Client: The target is a DUF1272 domain-containing protein.

Target sequence: MLELRPNCECCDCDLPPDASHARICSFECTFCAACSEQKLGGLCPNCGGELLARPRRPASKLTDNPASTVRVNTPEGC

Starting nanobody sequence: QVKLQQSGGGLVQPGGSLRLSCAASESSFSLYNVGWYRQAPGNQRELVATIYSEGPTRYADSVKGRFTISRDNAKNTVYLQMNNLEPGDTAVYYCNLRRMLSSYDYLDYWGQGTQVTVSS

Folding the sequences together gives this model.
Amino acid sequence: MLELRPNCECCDCDLPPDASHARICSFECTFCAACSEQKLGGLCPNCGGELLARPRRPASKLTDNPASTVRVNTPEGC
Amino acid sequence: QVKLQQSGGGLVQPGGSLRLSCAASESSFSLYNVGWYRQAPGNQRELVATIYSEGPTRYADSVKGRFTISRDNAKNTVYLQMNNLEPGDTAVYYCNLRRMLSSYDYLDYWGQGTQVTVSS
């Protein structure tokens, strides 16, 4: 199941499940659009793959399929 | 455990060039994203350049057009060619190898650092 991570790994800003500005790689490492564009050039610093817009889980599905609460913050990798 | 051996730093005048090298004791070197970071006194460590295992490169805005990262997978070595050096490039430079194994699981290795000093 796609993991909806709570924050940008670069700047630590919150990325709730309905955020329109979350970007992910194929391993679900998560960044905000600003960091993706300004720091990362659209590439994940961990896997090197593309960063694309994260699909938003419909609100009615969140109760049984909650977002992740595991925060990762590695600003030096950005 | 991967060992990283850096070389090529030193003192240079503004406008000069240096080439940094970082050799790895790692047979799967080609699977790593490889990068150069730098840290000046009183500053946070910053990315200078990275070359991904798939080939794409990324540079800090401050070094674009002046620095070139390259890798030789047969020699397990990454290079940073630094041209038109400026006093603002003075820092300790670190090489980094990073490989993503799975979600939340990374191999992450750092070189010992090499001093680059650009003085007028």

Consultant: All structures and binding effects here are model predictions, so experiments might show something different.

Client: The first trial changes the binder's proline 56 to glutamate, arginine 98 to leucine and tyrosine 104 to glycine. Pro56 rests on target Leu43, and Arg98 grazes target Pro45, Asn46 and Gly77. Tyr104 hydrogen-bonds to target Glu3 and Arg5 and lies against them, Val70 and Val72. Explain what this does to binding.

Consultant: It is predicted to impair binding greatly, so the starting sequence remains the working design. The variant cannot be placed reliably on the target. Losing the well-connected tyrosine ring is a plausible cause, though no substitution is isolated.

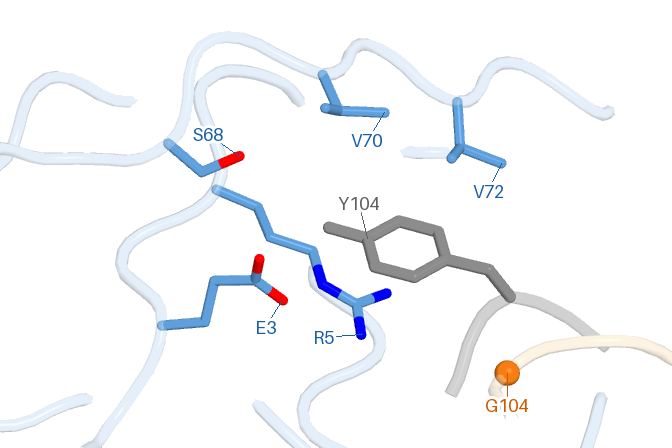
Tyrosine 104 to glycine, overlaid on the earlier pose, with the old side chain gray, the new residue orange and target Glu3, Arg5, Val70 and Val72 blue. In every panel, a dashed line is a polar contact in that particular model; the text counts only contacts that most of the models share.

Client: Binder Asn33, in CDR1, hydrogen-bonds to the backbone of target Asn46. Which direction does binding move with asparagine 33 to isoleucine?

Consultant: Upward, in the prediction, and this becomes the working design. Ile33 nestles against target Asn46 and Cys47, suggesting that a nonpolar fit on this loop is worth more than the hydrogen bond. The binder's framework also reaches target Glu76, through Tyr37 and a backbone hydrogen bond from Leu47.

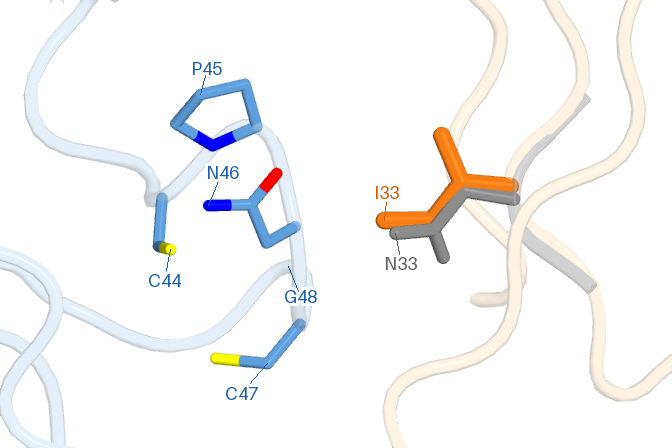
Asparagine 33 to isoleucine, beside target Pro45, Asn46 and Cys47.

Client: In the binder, Tyr52 lies against target Leu43 and Gly48. Arg58 rests on target Leu40 and hydrogen-bonds to the backbone of Lys39, Gly77 and Cys78, while Ser103 bonds to the backbone of target Phe27. True or false: tyrosine 52 to isoleucine, arginine 58 to glycine and serine 103 to aspartate together are predicted to make a weaker binder.

Consultant: True, it is predicted to be far weaker and is dropped. No dependable pose emerges. Glycine cannot supply arginine's side-chain hydrogen bonds, and aspartate may be repelled by target Glu28.

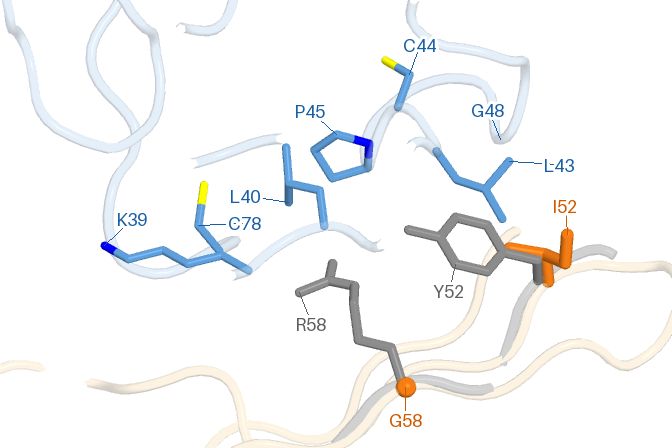
Tyrosine 52 to isoleucine and arginine 58 to glycine, overlaid on the earlier pose near target Lys39, Leu40 and Leu43.

Client: In the binder's CDR3, Arg98 now hydrogen-bonds to target Asn46, Leu101 grazes target Phe27, and Ser103 bonds to that residue's backbone. With arginine 98 to phenylalanine, leucine 101 to valine and serine 103 to proline, would one anticipate poorer binding than the working design's?

Consultant: No, comparable binding is predicted, and the working design stays. Phe98 leans on target Asn46 and Pro103 on target Phe27, while Val101 makes no lasting contact. Binder Tyr52 gains target Pro45, but the framework loses target Glu76 and Gly77. The new packing may roughly offset the losses.

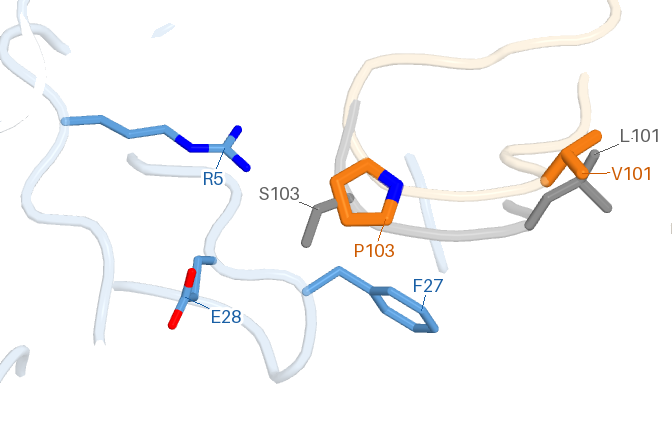
Serine 103 to proline and leucine 101 to valine, with target Arg5, Phe27 and Glu28.

Client: Binder Tyr52 touches target Leu43 and Gly48, Arg58 holds the target backbone, and Ser102 skims target Phe27. What would you expect tyrosine 52 to alanine, arginine 58 to tyrosine and serine 102 to leucine to do to binding, if anything?

Consultant: I would expect them to weaken it severely, so none is kept. The pose is too uncertain to read contacts from, but a rigid tyrosine probably cannot reproduce arginine's reach to several backbone oxygens.

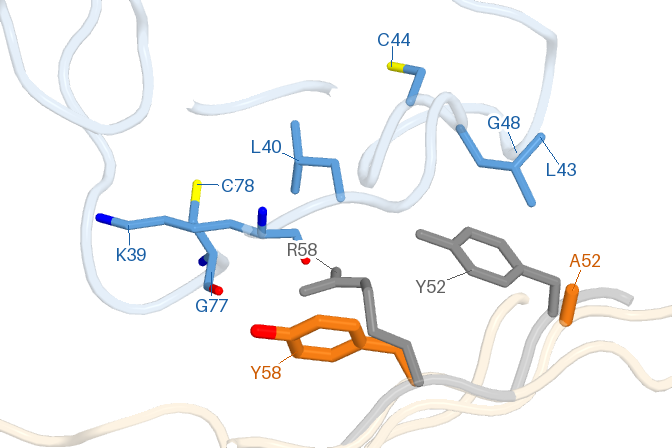
Arginine 58 to tyrosine and tyrosine 52 to alanine, overlaid on the earlier pose near target Lys39, Leu43 and Gly77.

Client: This trial changes only the binder's arginine 58 to aspartate, at the CDR2 position contacting target Lys39, Leu40, Gly77 and Cys78. Is the variant worse at binding than the working design?

Consultant: Yes, it is predicted to be far worse and is set aside. Asp58 only brushes target Lys39, Leu40 and Gly41. Binder Pro56 loses target Leu43, and binder Leu47 trades its bond to target Glu76 for contact with Cys78. This isolates Arg58's importance: backbone oxygens accept hydrogen bonds, so they likely suit a long, positive donor much better than a short acid.

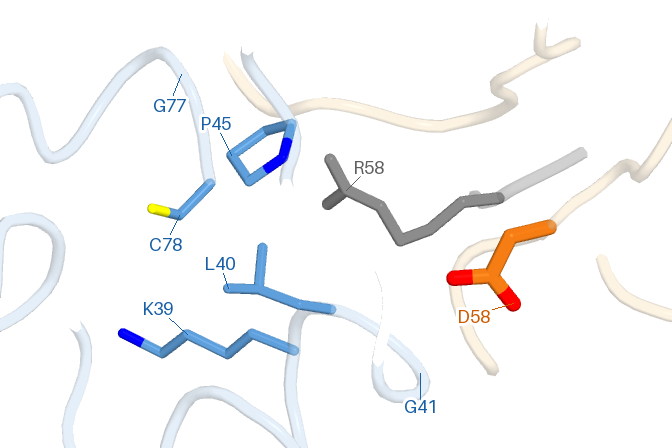
Arginine 58 to aspartate, with target Lys39, Leu40, Gly77 and Cys78.

Client: Binder Tyr52 sits on target Leu43 and Gly48, while Leu101 and Ser102 hardly reach target Phe27. Explain what tyrosine 52 to tryptophan, leucine 101 to phenylalanine and serine 102 to tyrosine do to binding.

Consultant: They sharply impair modelled binding and are discarded. No trustworthy arrangement of the complex appears. Every side chain involved grows, so crowding is possible, but there are no contacts to confirm it.

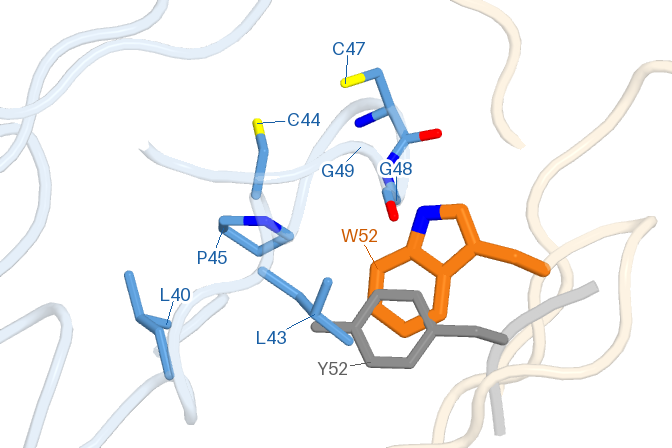
Tyrosine 52 to tryptophan, with target Leu43, Pro45 and Gly48.

Client: Binder Arg58 bonds to the target backbone at Lys39, Gly77 and Cys78, and Ser103 at target Phe27, which Leu101 grazes. Which direction does binding move with arginine 58 to glutamine, leucine 101 to methionine and serine 103 to leucine?

Consultant: Steeply downward, as computed, so the working design stands. Gln58 still rests on target Leu40, while Leu103 lies against target Phe27 and Met101 skims it. The hydrogen bonds from positions 58 and 103 vanish, as do the framework contacts with target Glu76. Packing alone seems unable to replace Arg58.

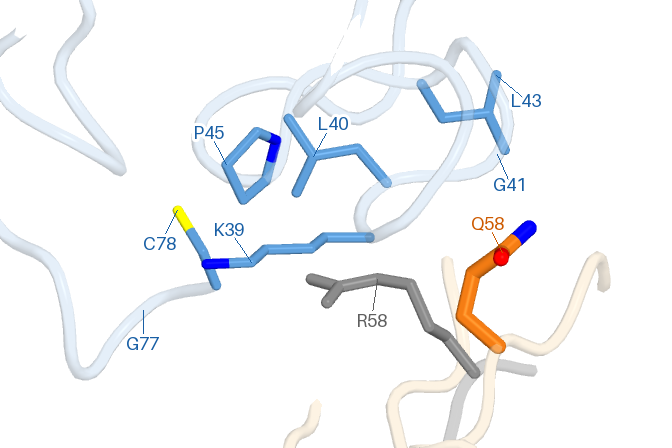
Arginine 58 to glutamine, with target Lys39, Leu40, Gly77 and Cys78.

Client: Binder Ile33 touches target Asn46 and Cys47, Arg99 has no stable target contact, and Ser103 bonds to target Phe27. True or false: isoleucine 33 to proline, arginine 99 to leucine and serine 103 to lysine weaken modelled binding.

Consultant: True, predicted binding becomes much weaker, and the variant is dropped. Lys103 forms salt bridges with target Glu3 and Glu28, and Leu99 stays off the target. However, Pro33 retains only target Cys47, and the framework loses target Glu76 and Gly77. Proline's constrained backbone may distort CDR1.

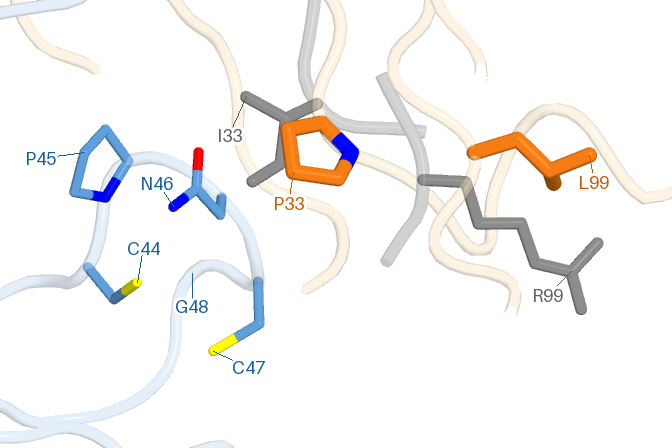
Isoleucine 33 to proline and arginine 99 to leucine, with target Asn46 and Cys47.

Client: Take serine 103 to arginine alone, replacing the binder side chain bonded to target Phe27's backbone. Would one anticipate poorer binding?

Consultant: No, about the same binding is expected, so serine stays. Arg103 makes salt bridges with target Glu3 and Glu28 but comes close to the positive target Arg5. That repulsion and the lost hydrogen bond may cancel the gain.

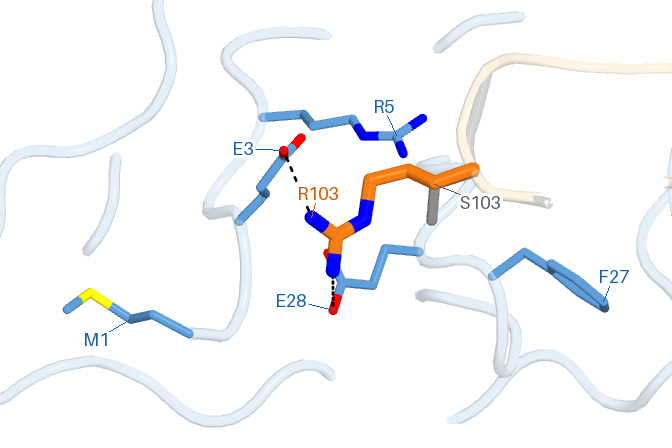
Serine 103 to arginine, with target Glu3, Arg5, Phe27 and Glu28.

Client: Binder Arg99 lacks a steady target partner, Ser102 brushes target Phe27, and Ser103 bonds to its backbone. What would you expect from arginine 99 to leucine, serine 102 to aspartate and serine 103 to arginine?

Consultant: I would expect stronger binding, and all three enter the working design. Arg103 bridges to target Glu3 and Glu28 and lies along Glu28, without the close approach to target Arg5. Leu99 has no steady contact, and Asp102 only grazes target Phe27. Since Arg103 alone makes little difference, its companions probably matter, perhaps by reducing the loop's positive charge or repositioning the arginine.

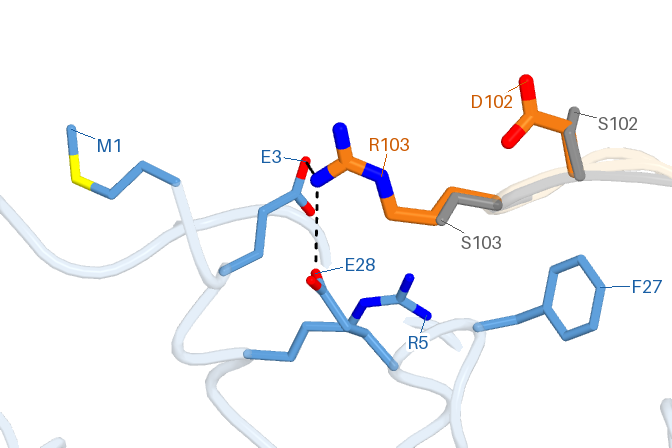
Serine 103 to arginine and serine 102 to aspartate, with target Glu3, Phe27 and Glu28.

Client: This trial changes the binder's tyrosine 52 to phenylalanine, aspartate 102 to asparagine and tyrosine 104 to serine. Tyr52 meets target Leu43 and Gly48, Asp102 skims target Phe27, and Tyr104 covers target Glu3, Arg5, Val70 and Val72. Is the variant worse at binding?

Consultant: Yes, it is predicted to be worse and is not kept. Phe52 and Asn102 preserve their predecessors' contacts, but Ser104 keeps only a hydrogen bond to target Arg5, making the missing ring a likely cause. Binder Arg58 also shifts its bonds from target Gly77 and Cys78 to Leu40, and binder Arg103 nears target Arg5.

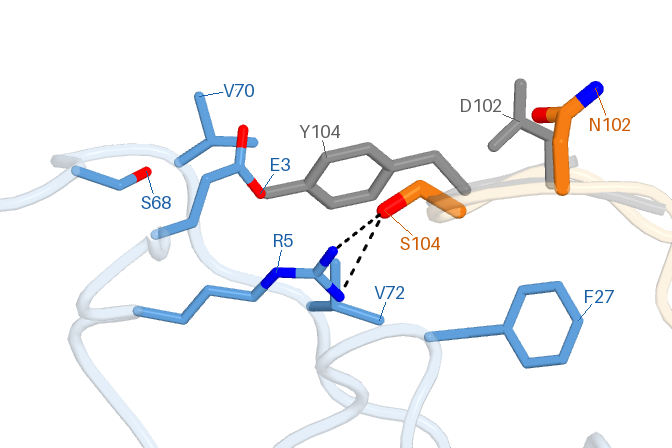
Tyrosine 104 to serine and aspartate 102 to asparagine, with target Arg5, Phe27, Val70 and Val72.

Client: Binder Ile33 rests on target Asn46 and Cys47, Asp102 brushes target Phe27, and Tyr104 spans target Glu3, Arg5, Val70 and Val72. Explain what isoleucine 33 to threonine, aspartate 102 to arginine and tyrosine 104 to aspartate do to binding.

Consultant: They impair predicted binding, leaving the working design unchanged. Thr33 and Arg102 make only glancing contacts. Asp104 forms a salt bridge with target Arg5 but sits near the like-charged Glu3, and binder Arg103 approaches target Arg5. Lost packing and repulsion probably outweigh the new bridge.

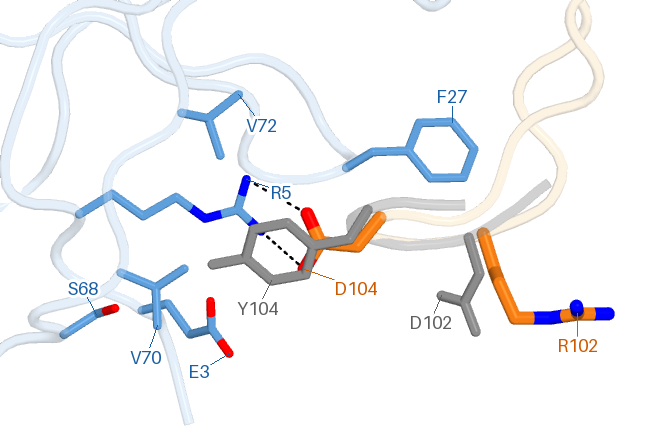
Tyrosine 104 to aspartate and aspartate 102 to arginine, with target Glu3, Arg5 and Phe27.

Client: Binder Ile33 and Tyr52 lie along the target loop from Leu43 to Gly48, and Arg58 bonds to target Lys39, Gly77 and Cys78. Which direction does binding move with isoleucine 33 to proline, tyrosine 52 to phenylalanine and arginine 58 to leucine?

Consultant: Far downward in the model, so nothing carries forward. Phe52 keeps the tyrosine's contacts, but Pro33 loses target Asn46, and Leu58 touches target Leu40 without hydrogen bonding. Either loss could contribute.

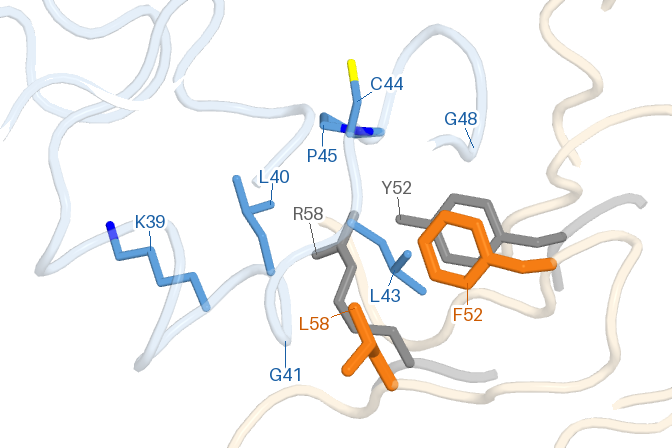
Arginine 58 to leucine and tyrosine 52 to phenylalanine, with target Leu40, Leu43 and Gly48.

Client: Binder Arg58 holds the target backbone, Arg98 bonds to and leans on target Asn46, and Arg103 pairs with target Glu3 and Glu28. True or false: arginine 58 to methionine, arginine 98 to threonine and arginine 103 to lysine are predicted to make a weaker binder.

Consultant: True, it is computed to be much weaker and is discarded. Its placement on the target is uncertain. Methionine's side chain is long but donates no hydrogen bonds, and threonine may be too short to reach target Asn46.

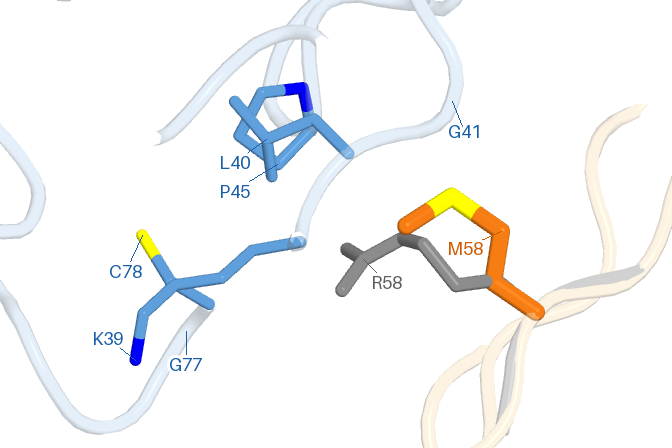
Arginine 58 to methionine, overlaid on the earlier pose near target Lys39, Leu40, Gly77 and Cys78.

Client: Binder Arg58 and Arg103 have those same partners, and Asp102 grazes target Phe27. Would one anticipate poorer binding from arginine 58 to valine, aspartate 102 to tyrosine and arginine 103 to lysine?

Consultant: Yes, binding is predicted to be weaker, and the working design stays. Lys103 preserves the salt bridges, and Tyr102 only skims target Phe27. Val58 sits against target Leu40 and Gly41 without arginine's hydrogen bonds, the likeliest cost. New contacts from binder Leu47 to target Cys78 and binder Tyr106 to target Asn46 apparently do not compensate fully.

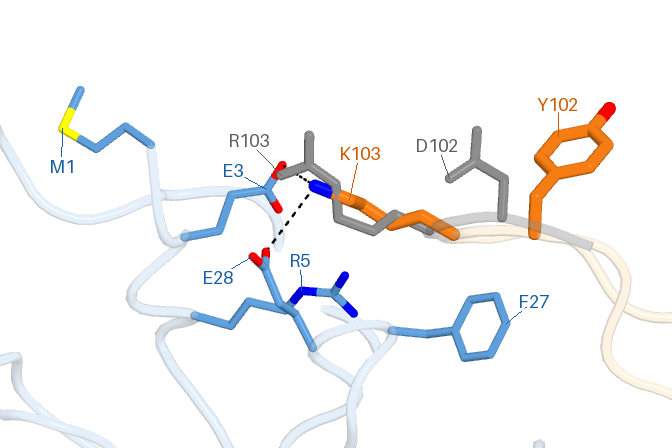
Arginine 103 to lysine and aspartate 102 to tyrosine, with target Glu3, Phe27 and Glu28.

Client: Binder Arg58 bonds to target Lys39, Gly77 and Cys78, Leu101 brushes target Phe27, and Tyr104 bonds to target Glu3 and Arg5 while covering the valines. What would you expect from arginine 58 to lysine, leucine 101 to methionine and tyrosine 104 to phenylalanine?

Consultant: They are expected to weaken binding greatly, so none is adopted. Lys58 keeps target Lys39 and Leu40 but misses Gly77 and Cys78. Phe104 touches only target Arg5, and Met101 remains peripheral. Charge and ring shape seem insufficient without arginine's branched tip and tyrosine's hydroxyl, though their shares cannot be separated.

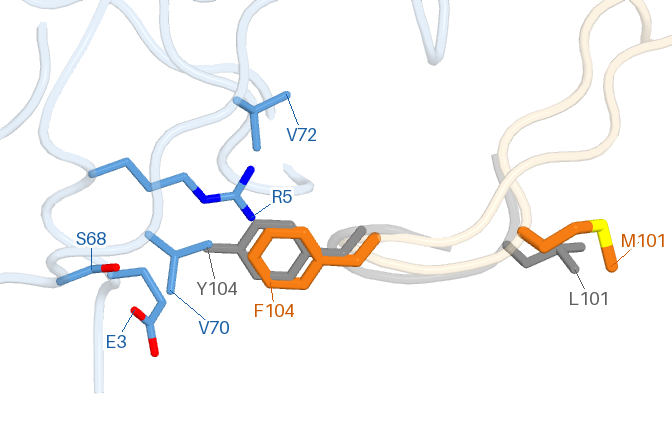
Tyrosine 104 to phenylalanine and leucine 101 to methionine, with target Glu3, Arg5, Val70 and Val72.

Client: Binder Val34 and Leu107 have no lasting target contact, while Tyr52 rests on target Leu43 and Gly48. Is the variant with valine 34 to alanine, tyrosine 52 to asparagine and leucine 107 to glutamate worse at binding?

Consultant: No, it is predicted to be better and becomes the working design. Ala34 and Glu107 make no steady contact, Asn52 merely brushes target Leu43 and Gly48, and binder Arg58 loses its bond to target Lys39. The contacts do not explain this gain.

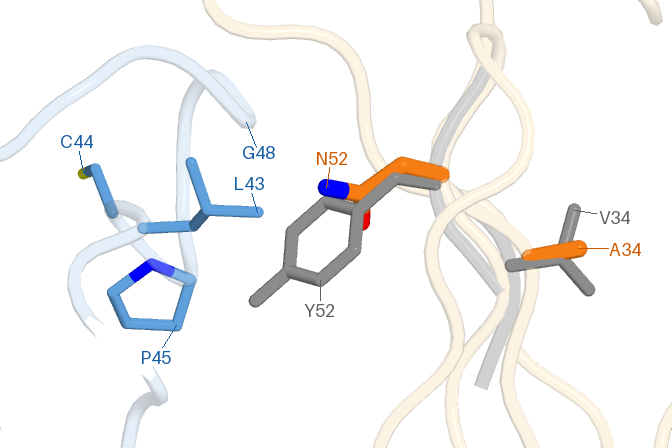
Tyrosine 52 to asparagine and valine 34 to alanine, with target Leu43, Pro45 and Gly48.

Client: Which design is best overall?

Consultant: That one, predicted to bind far better than the start, with moderate confidence in its interface. It carries Ile33, Ala34, Asn52, Leu99, Asp102, Arg103 and Glu107.

Its sequence: QVKLQQSGGGLVQPGGSLRLSCAASESSFSLYIAGWYRQAPGNQRELVATINSEGPTRYADSVKGRFTISRDNAKNTVYLQMNNLEPGDTAVYYCNLRLMLDRYDYEDYWGQGTQVTVSS

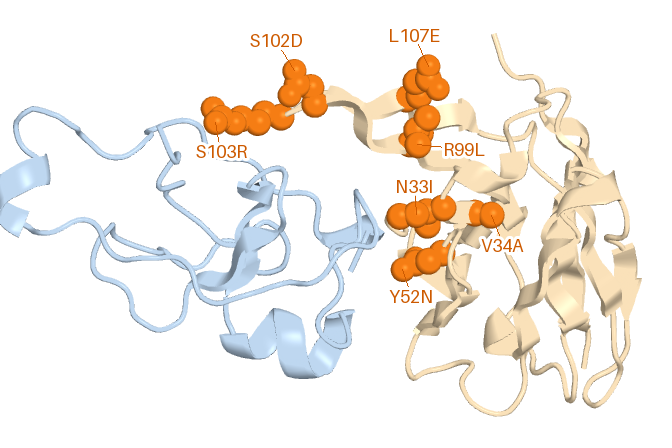
The whole final complex, with the target pale blue, the binder pale orange and side chains that differ from the start as orange spheres.

Client: What does this target want from a binder?

Consultant: The predictions favor arginine at binder position 58, bonding to the backbone of target Gly77 and Cys78, and tyrosine at 104, bonding to target Glu3 and Arg5 while covering Val70 and Val72. They favor nonpolar isoleucine at 33, against target Asn46 and Cys47. Arginine at 103 pairs with target Glu3 and Glu28, but shows a benefit only alongside binder Leu99 and Asp102.

Supporting contacts come from binder Leu47 to target Glu76, Pro56 to target Leu43, Arg98 to target Asn46, and the never-varied Met100 to target Phe27, Cys29, Asn46 and Cys47. Binder position 52 need not be aromatic.

The predictions argue against replacing Arg58 or Tyr104, since every variant that does so fares worse, even with conservative substitutions. With less certainty, because the substitutions come in groups, they also disfavor proline at 33 and added bulk across 52, 101 and 102.